The target is the REDY-like protein HapK from Thiothrix.

Target sequence: MAQIIIKYKLKAGVTREQYENWTRTTDYPTMRGLTRVARFVNYRTVRNLLSDAAPTVDYVEFFDIADMDGFLGEDMGSSTVQAVMSEFMQFVDAPEFLIAEEVV

Starting nanobody, numbered sequentially along the chain: QVQLVESGGGLVRPGGSLRLSCAASGSVSILNLSGWYRQAPGKQRELVARIFIGWLATYADSVKGRFTISRDNAKNAVYLQMNSLKPEDTAVYYCNARRVYGNEEEYWGQGTQVTVSS

Co-folded model of the target and the binder:
Amino acid sequence: MAQIIIKYKLKAGVTREQYENWTRTTDYPTMRGLTRVARFVNYRTVRNLLSDAAPTVDYVEFFDIADMDGFLGEDMGSSTVQAVMSEFMQFVDAPEFLIAEEVV
Amino acid sequence: QVQLVESGGGLVRPGGSLRLSCAASGSVSILNLSGWYRQAPGKQRELVARIFIGWLATYADSVKGRFTISRDNAKNAVYLQMNSLKPEDTAVYYCNARRVYGNEEEYWGQGTQVTVSS
């Protein structure tokens, strides 16, 4: 099963509370409702394990995708997903989108 | 088969603007990543701007704030609005469309010349 992994920092002026409220009320219900999304979890980074430096990203998201071609071609093009992604882009700075496969 | 045709290039003074268009023919729905590349004489082709479907865009640092990519899915067209043009933007601009996952499919236009000169 393929994954999408998204990593980013919040934009200046966006609070953790504001963003995570949106995550729970909009991002999770919308994206988890898609048939091709088997799992969606957003992780807040806490700290580096071996360094006092702040983490380079504030969040890492994981989507388990059952049919990547259908997801990219159909779901990501839907008006519902475009609206959520438009809101997402208002909260986050320089997100990196990775398509990944499990090493089995 | 997909064909990409660029238009809108030309000669413009520094500080001027141009709008490039890329018209696609054929079945383009699976080509979810579109973009503009440029190549100046003697240099390697470089990414200028890229857009996923019609809303998620990224830009080369050298053009951020000056160039805007957009995609009109109904017209199967991709646009590059170029403002505040500089002599260093002089290049042949190529439209590109590709599939991001699975079997690779990638298409290039033939290019359109942009010349920024006083």
């Amino acid at each position: 099963m393929a994954q999408i992994i998204i990593k980013y920092k919040l934009k200046a002026g966006v609070t953790r509370e504001q963003y995570e409220n949106w995550t729970r009320t909009t991002d999770y219900p919308t994206m988890r409702g898609l048939t091709r999304v088997a799992r969606f979890v957003n992780y807040r980074t806490v700290r580096n394990l071996l360094s006092d430096a702040a983490p380079t990203v504030d969040y890492v998201e994981f989507f388990d995708i059952a049919d990547m071609d259908g997801f990219l071609g159909e779901d990501m093009g839907s008006s519902t997903v475009q609206a959520v992604m438009s809101e997402f882009m208002q909260f986050v700075d320089a997100p990196e989108f990775l398509i990944a496969e499990e090493v089995v | 088969q997909v064909q990409l045709v660029e238009s809108g290039g030309g000669l413009v003074r520094p500080g001027g603007s141009l709008r490039l268009s890329c018209a696609a023919s054929g079945s383009v729905s699976i080509l979810n990543l579109s973009g503009w590349y440029r190549q100046a004489p003697g240099k390697q082709r470089e990414l200028v701007a890229r857009i996923f479907i019609g809303w998620l865009a990224t830009y080369a640092d050298s053009v951020k704030g000056r160039f805007t990519i957009s995609r009109d899915n109904a017209k199967n067209a991709v646009y590059l609005q170029m403002n505040s043009l500089k002599p260093e933007d002089t290049a042949v601009y190529y439209c590109n469309a590709r599939r991001v996952y699975g079997n690779e499919e990638e298409y290039w236009g033939q290019g359109t010349q942009v010349t920024v000169s006083s």

All structures and outcomes here are computational predictions, untested by experiment.

The first step, I53E+R99K, is predicted to do essentially nothing to binding. In the binder's CDR2, E53 lies against target M76 and G77, as isoleucine did, and its backbone gains a hydrogen bond to Q82. In CDR3, K99 loses the arginine's salt bridge to target D69. The pose shifts, with gains and losses that appear to cancel, and the starting design remains the baseline.

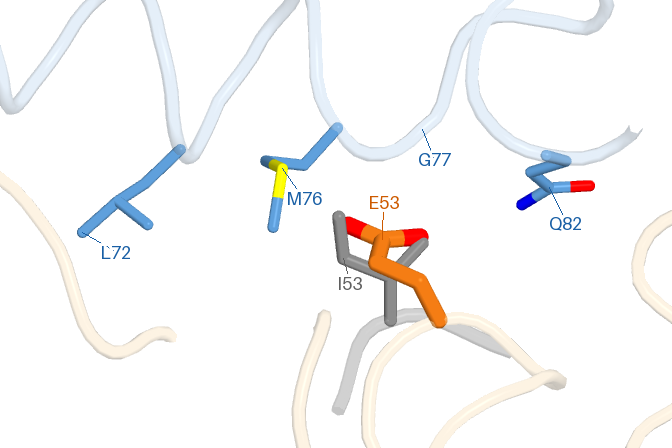
I53E beside target L72, M76, G77 and Q82, with the old side chain gray, the new one orange and target residues blue. Each close-up shows one of several predicted models, with close polar atoms joined by dashes; the text follows the consensus of the predictions, so the two can differ.

When F52E+I53D is introduced, the predicted complex is far weaker. Binder F52 and I53 had covered target L72, M76 and G77, and the variant cannot be placed reliably. Since glutamate was tolerated at 53, losing the phenyl ring or putting adjacent charges on this nonpolar patch is the likelier cause.

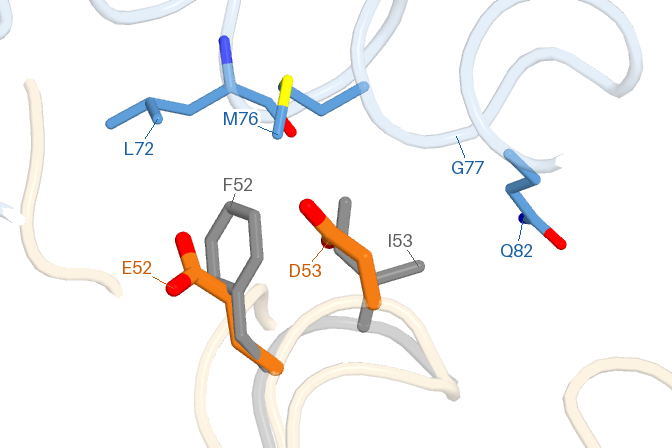
F52E+I53D laid onto the earlier design's pose, near target L72, M76, G77 and Q82.

L56F+Y101K is predicted to be highly detrimental. In the baseline, CDR2 residue L56 rests on target M89 and F97, while CDR3 residue Y101 contacts target M68, I99 and E101 and hydrogen-bonds to the last. Lysine could in principle pair with that glutamate, but it lacks the ring's broad face. No dependable pose emerges to show which substitution matters more.

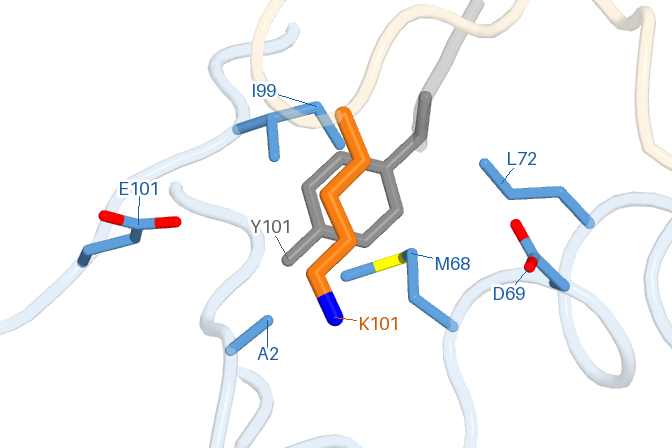
Y101K among target M68, D69, L72, I99 and E101.

I53H+V100S renders the binder more potent in the prediction and becomes the baseline. H53 keeps the contacts with target M76 and G77, adds G73 and hydrogen-bonds to the L72 backbone, as binder N32 now also does. Glycines leave a helix's backbone exposed, which plausibly suits a flat, polar ring. S100 only grazes target L72, where valine made firmer contact, and its share in the gain is unknown.

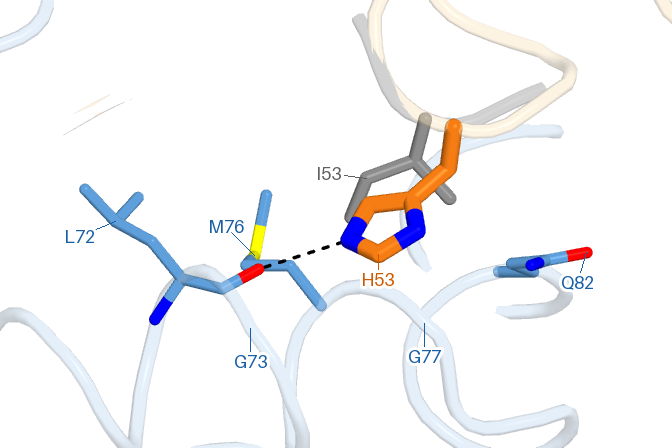
I53H beside target L72, G73, M76, G77 and Q82.

Relative to this baseline, I30N+S100A improves predicted binding and is carried forward. CDR1 position 30 makes no lasting contact before or after, and A100 merely brushes target L72 and I99. The contacts do not explain the gain.

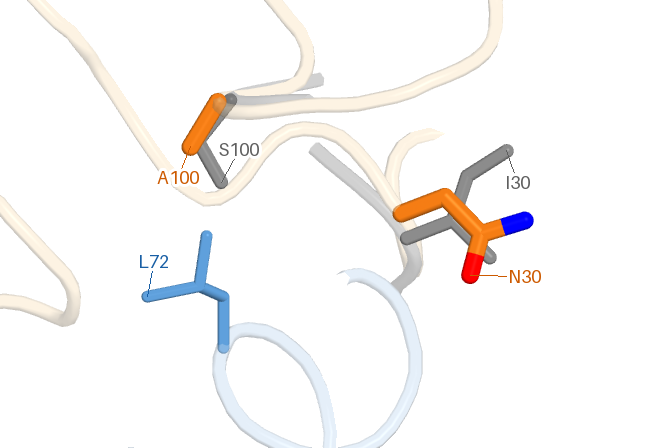
I30N+S100A, with target L72.

With L56V+Y101I, the modelled complex is much weaker and has no reliable pose. Binder Y101 by now lies against target M68, D69, L72 and I99 while bonding to E101. Both replacements are hydrophobic but shorter, which suggests that hydrophobicity without reach is insufficient at one or both sites.

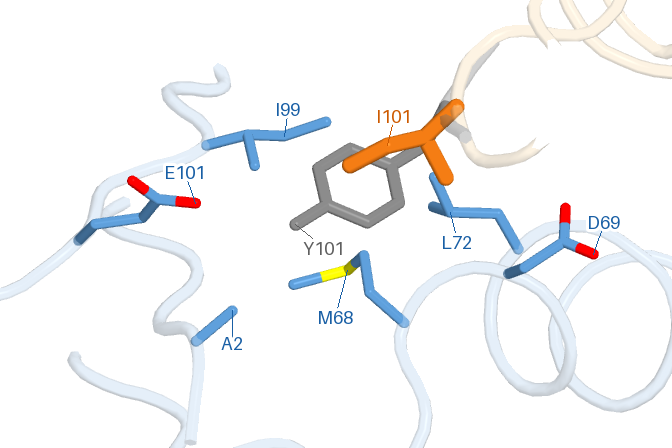
Y101I among target M68, D69, L72, I99 and E101.

L56T+Y101S is predicted to be severely detrimental, again leaving the binder's placement uncertain. Serine retains a hydroxyl but is probably too short to deliver it to target E101, and threonine offers target M89 and F97 less nonpolar surface than leucine.

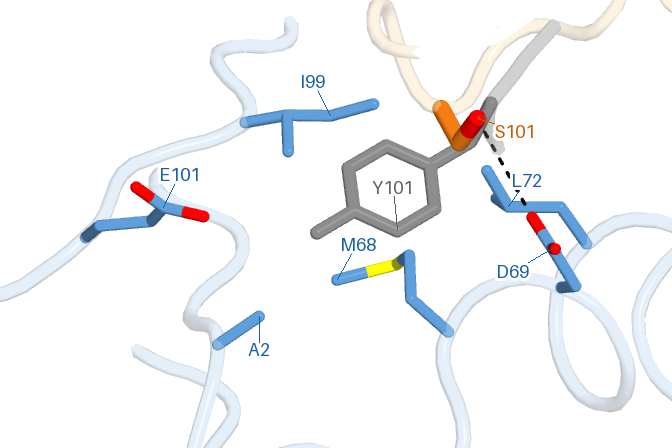
Y101S among target M68, D69, L72, I99 and E101.

F52K+R99Y renders the binder far less potent in the model, with no trustworthy pose. It removes both the phenyl ring on target L72 and M76 and the salt bridge to D69. Alongside F52E, this suggests that binder position 52 tolerates charge of neither sign, though neither substitution is tested alone.

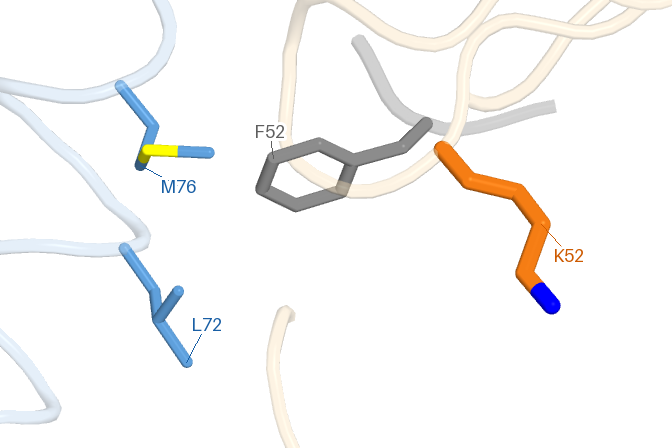
F52K beside target L72 and M76.

L56Y+Y101F greatly reduces predicted binding. Binder Y56 keeps target M89 and F97 and adds a hydrogen bond to the P95 backbone. F101 retains target M68 and I99 but loses D69, L72 and the bond to E101. The missing hydroxyl is a plausible cause, although the extra bulk at 56 may contribute.

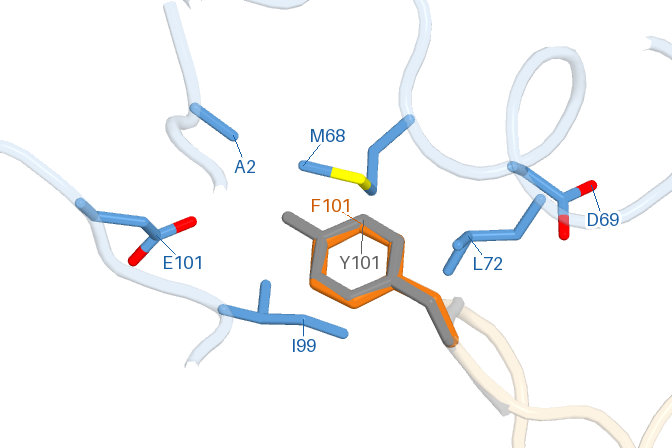
Y101F among target M68, D69, L72, I99 and E101.

When F52Y+R99Y is introduced, the computed complex is far weaker. Y52 preserves the contacts with target L72 and M76 and even bonds to the L72 backbone. Target D69, however, loses both its salt bridge to binder position 99 and its contact with Y101. Because R99K gave up the same bridge without net harm, tyrosine itself may fit poorly at one of these positions.

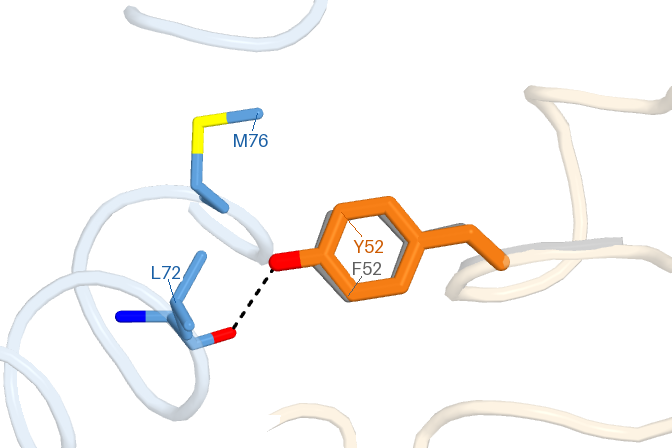
F52Y beside target L72 and M76.

H53Q+L56M is predicted to be detrimental. Q53 hydrogen-bonds to the backbone of target L72 and G73 but gives up histidine's close fit against G73, M76 and G77. M56 keeps target F97 without M89, and binder Y101 slips from D69 and L72. Added hydrogen bonding apparently does not repay the lost packing.

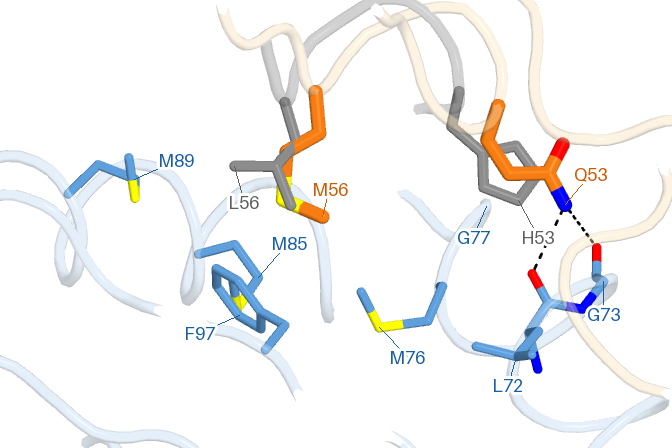
H53Q+L56M near target L72, G73, M76, G77, M85, M89 and F97.

W55L+L56Y leaves the binder less potent by prediction. The CDR2 tryptophan spans target M76, Q82 and M85, whereas leucine reaches only Q82. Y56 again bonds to the target P95 backbone but loses F97, and binder Y101 leaves D69. Methionines mould well around a broad ring, so uncovering them is probably part of the cost.

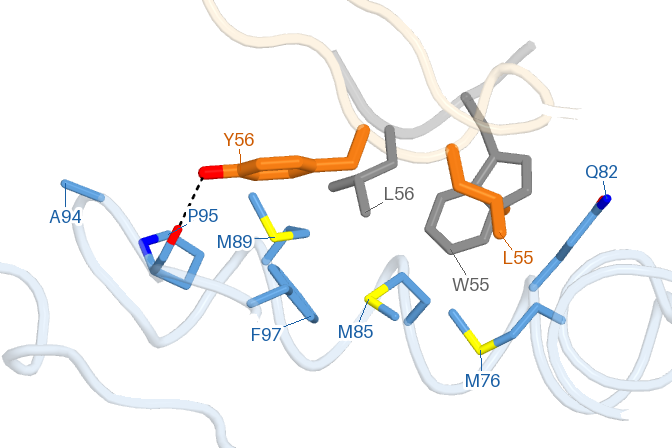
W55L+L56Y near target M76, Q82, M85, M89, P95 and F97.

The S29K+H53G variant reduces modelled binding. CDR1 position 29 stays clear of the target, while G53 forfeits all of histidine's contacts. Binder L56 also loses target M89, and Y101 loses D69 and L72, suggesting that the side chain at 53 helps seat the wider interface.

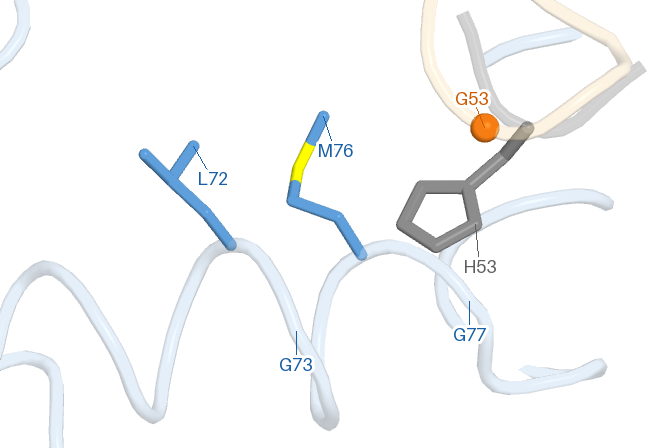
H53G beside target L72, G73, M76 and G77.

With L56Q+Y101G, the predicted complex is much weaker, and its geometry is unresolved. Glycine removes the side chain that bonded to target E101, and glutamine brings a polar amide to the nonpolar M89 and F97. Either could plausibly undermine the fit.

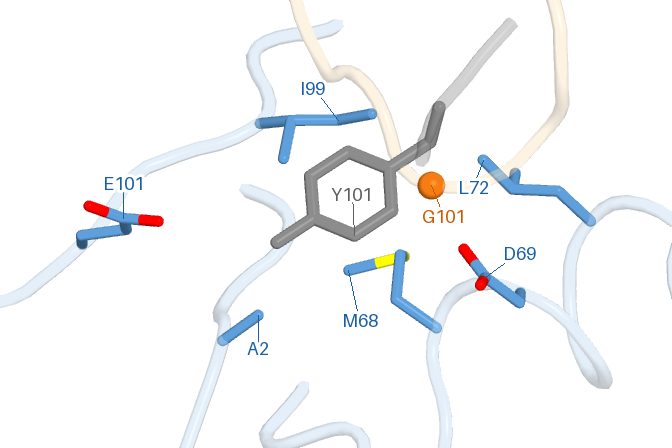
Y101G among target M68, D69, L72, I99 and E101.

Applied to the binder, N32Y+G54D+G102R is predicted to be beneficial and becomes the baseline. In CDR1, N32 had only skimmed target L72 and G73; Y32 lies against both and hydrogen-bonds to D69. Where the glycines made no lasting contact, R102 forms a salt bridge with target E101 and D54 lightly touches Q82. Binder N30 now meets target G73. Binder R99 loses its bridge, and Y101 trades packing against D69 and L72 for a backbone hydrogen bond to D69. The tyrosine and arginine seem the likeliest contributors, but neither is isolated.

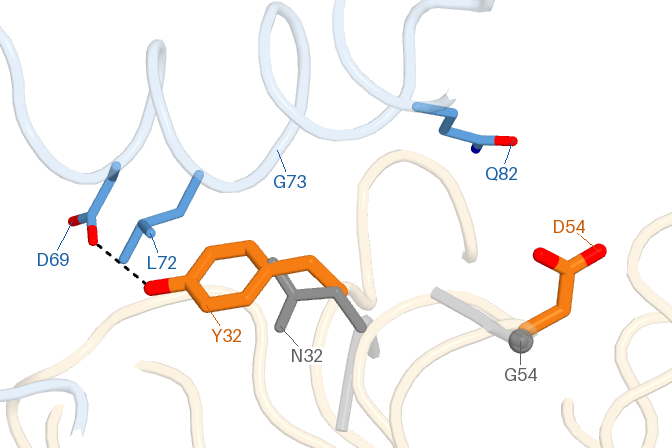
N32Y+G54D near target D69, L72, G73 and Q82.

On this new baseline, L56V+Y101I again renders the binder far less potent in the prediction. This time a pose is available: V56 falls short of target F97, and I101 keeps target I99 and the backbone bond to D69 but loses M68 and E101. This supports the inference that reach matters.

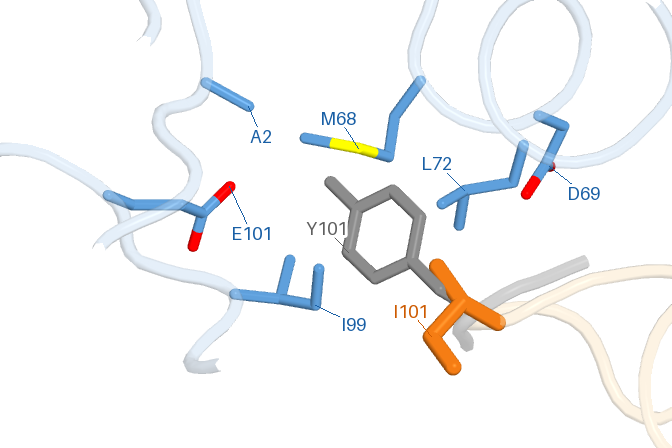
Y101I among target M68, D69, L72, I99 and E101.

Y32M+F52V+R102Y lowers predicted binding. M32 still covers target L72 and G73 but loses the hydrogen bond to D69, and V52 hardly reaches L72 and M76. Y102 exchanges the salt bridge with target E101 for contacts with M68 and D69. The pose shifts and binder R99 regains its bridge, evidently too little to offset these losses and the departure of L56 from target F97.

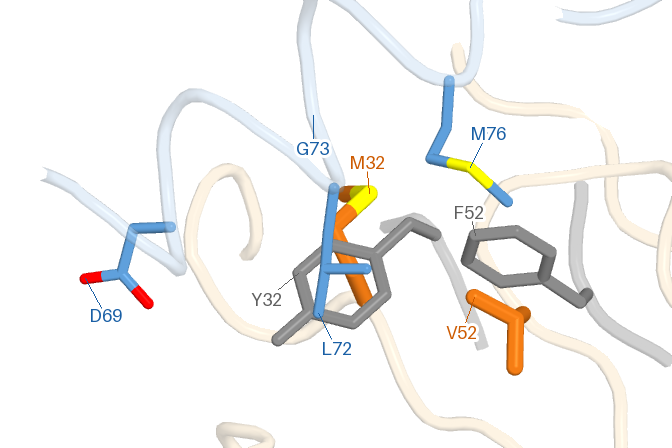
Y32M+F52V near target D69, L72, G73 and M76.

When A100S+N103G is introduced in CDR3, the predicted complex is tighter, and both substitutions are kept. Binder position 100 grazes target D69 either way, and 103 makes no lasting contact. Glycine might ease the loop's conformation, but the contacts offer no explanation.

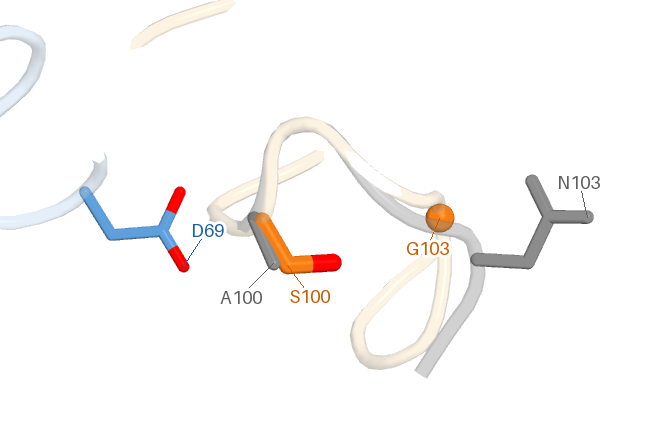
A100S+N103G, with target D69.

L56K+R99F is predicted to be strongly detrimental. K56 leaves target F97 and only brushes M89, and binder W55 loses M76. F99, like the arginine it replaces, has only a glancing contact with target D69, so the visible damage points toward lysine at a nonpolar site.

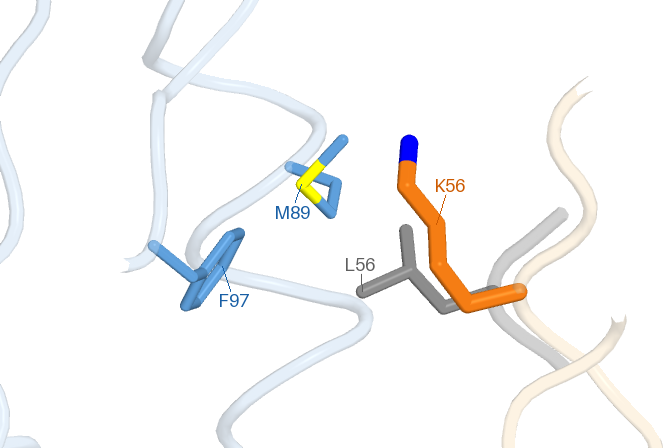
L56K beside target M89 and F97.

The best design overall carries I30N+N32Y+I53H+G54D+V100S+G102R+N103G. It is predicted to bind far better than the starting nanobody, with a confidently modelled interface.

Final sequence: QVQLVESGGGLVRPGGSLRLSCAASGSVSNLYLSGWYRQAPGKQRELVARIFHDWLATYADSVKGRFTISRDNAKNAVYLQMNSLKPEDTAVYYCNARRSYRGEEEYWGQGTQVTVSS

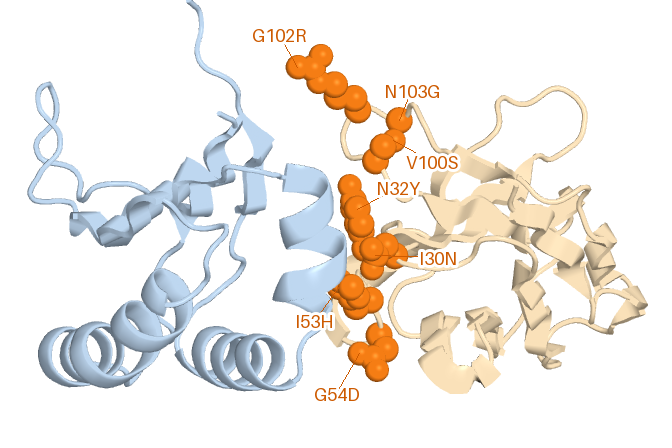
The final complex, with the target pale blue, the binder pale orange and side chains that differ from the start as orange spheres.

The predictions favor a binder that covers HapK's nonpolar surface with rings and supplies polar partners to its acidic residues. In CDR2, that means F52 over target L72 and M76, H53 along the helix at G73 and G77 with a bond to the L72 backbone, W55 across M76, Q82 and M85, and L56 against F97. In CDR1, Y32 combines packing with a hydrogen bond to target D69. In CDR3, Y101 covers target M68 and I99 and bonds to E101, which R102 also engages. Serine or alanine is accommodated at binder position 100, and the salt bridge from R99 appears dispensable.

The predictions disfavor charge at binder position 52, smaller side chains at 52 and 55, glycine at 53, and extra hydrogen bonds gained at the expense of packing. Every variant replacing L56 or Y101 fares worse, although these substitutions always come with others, so the cautious choice is to keep both.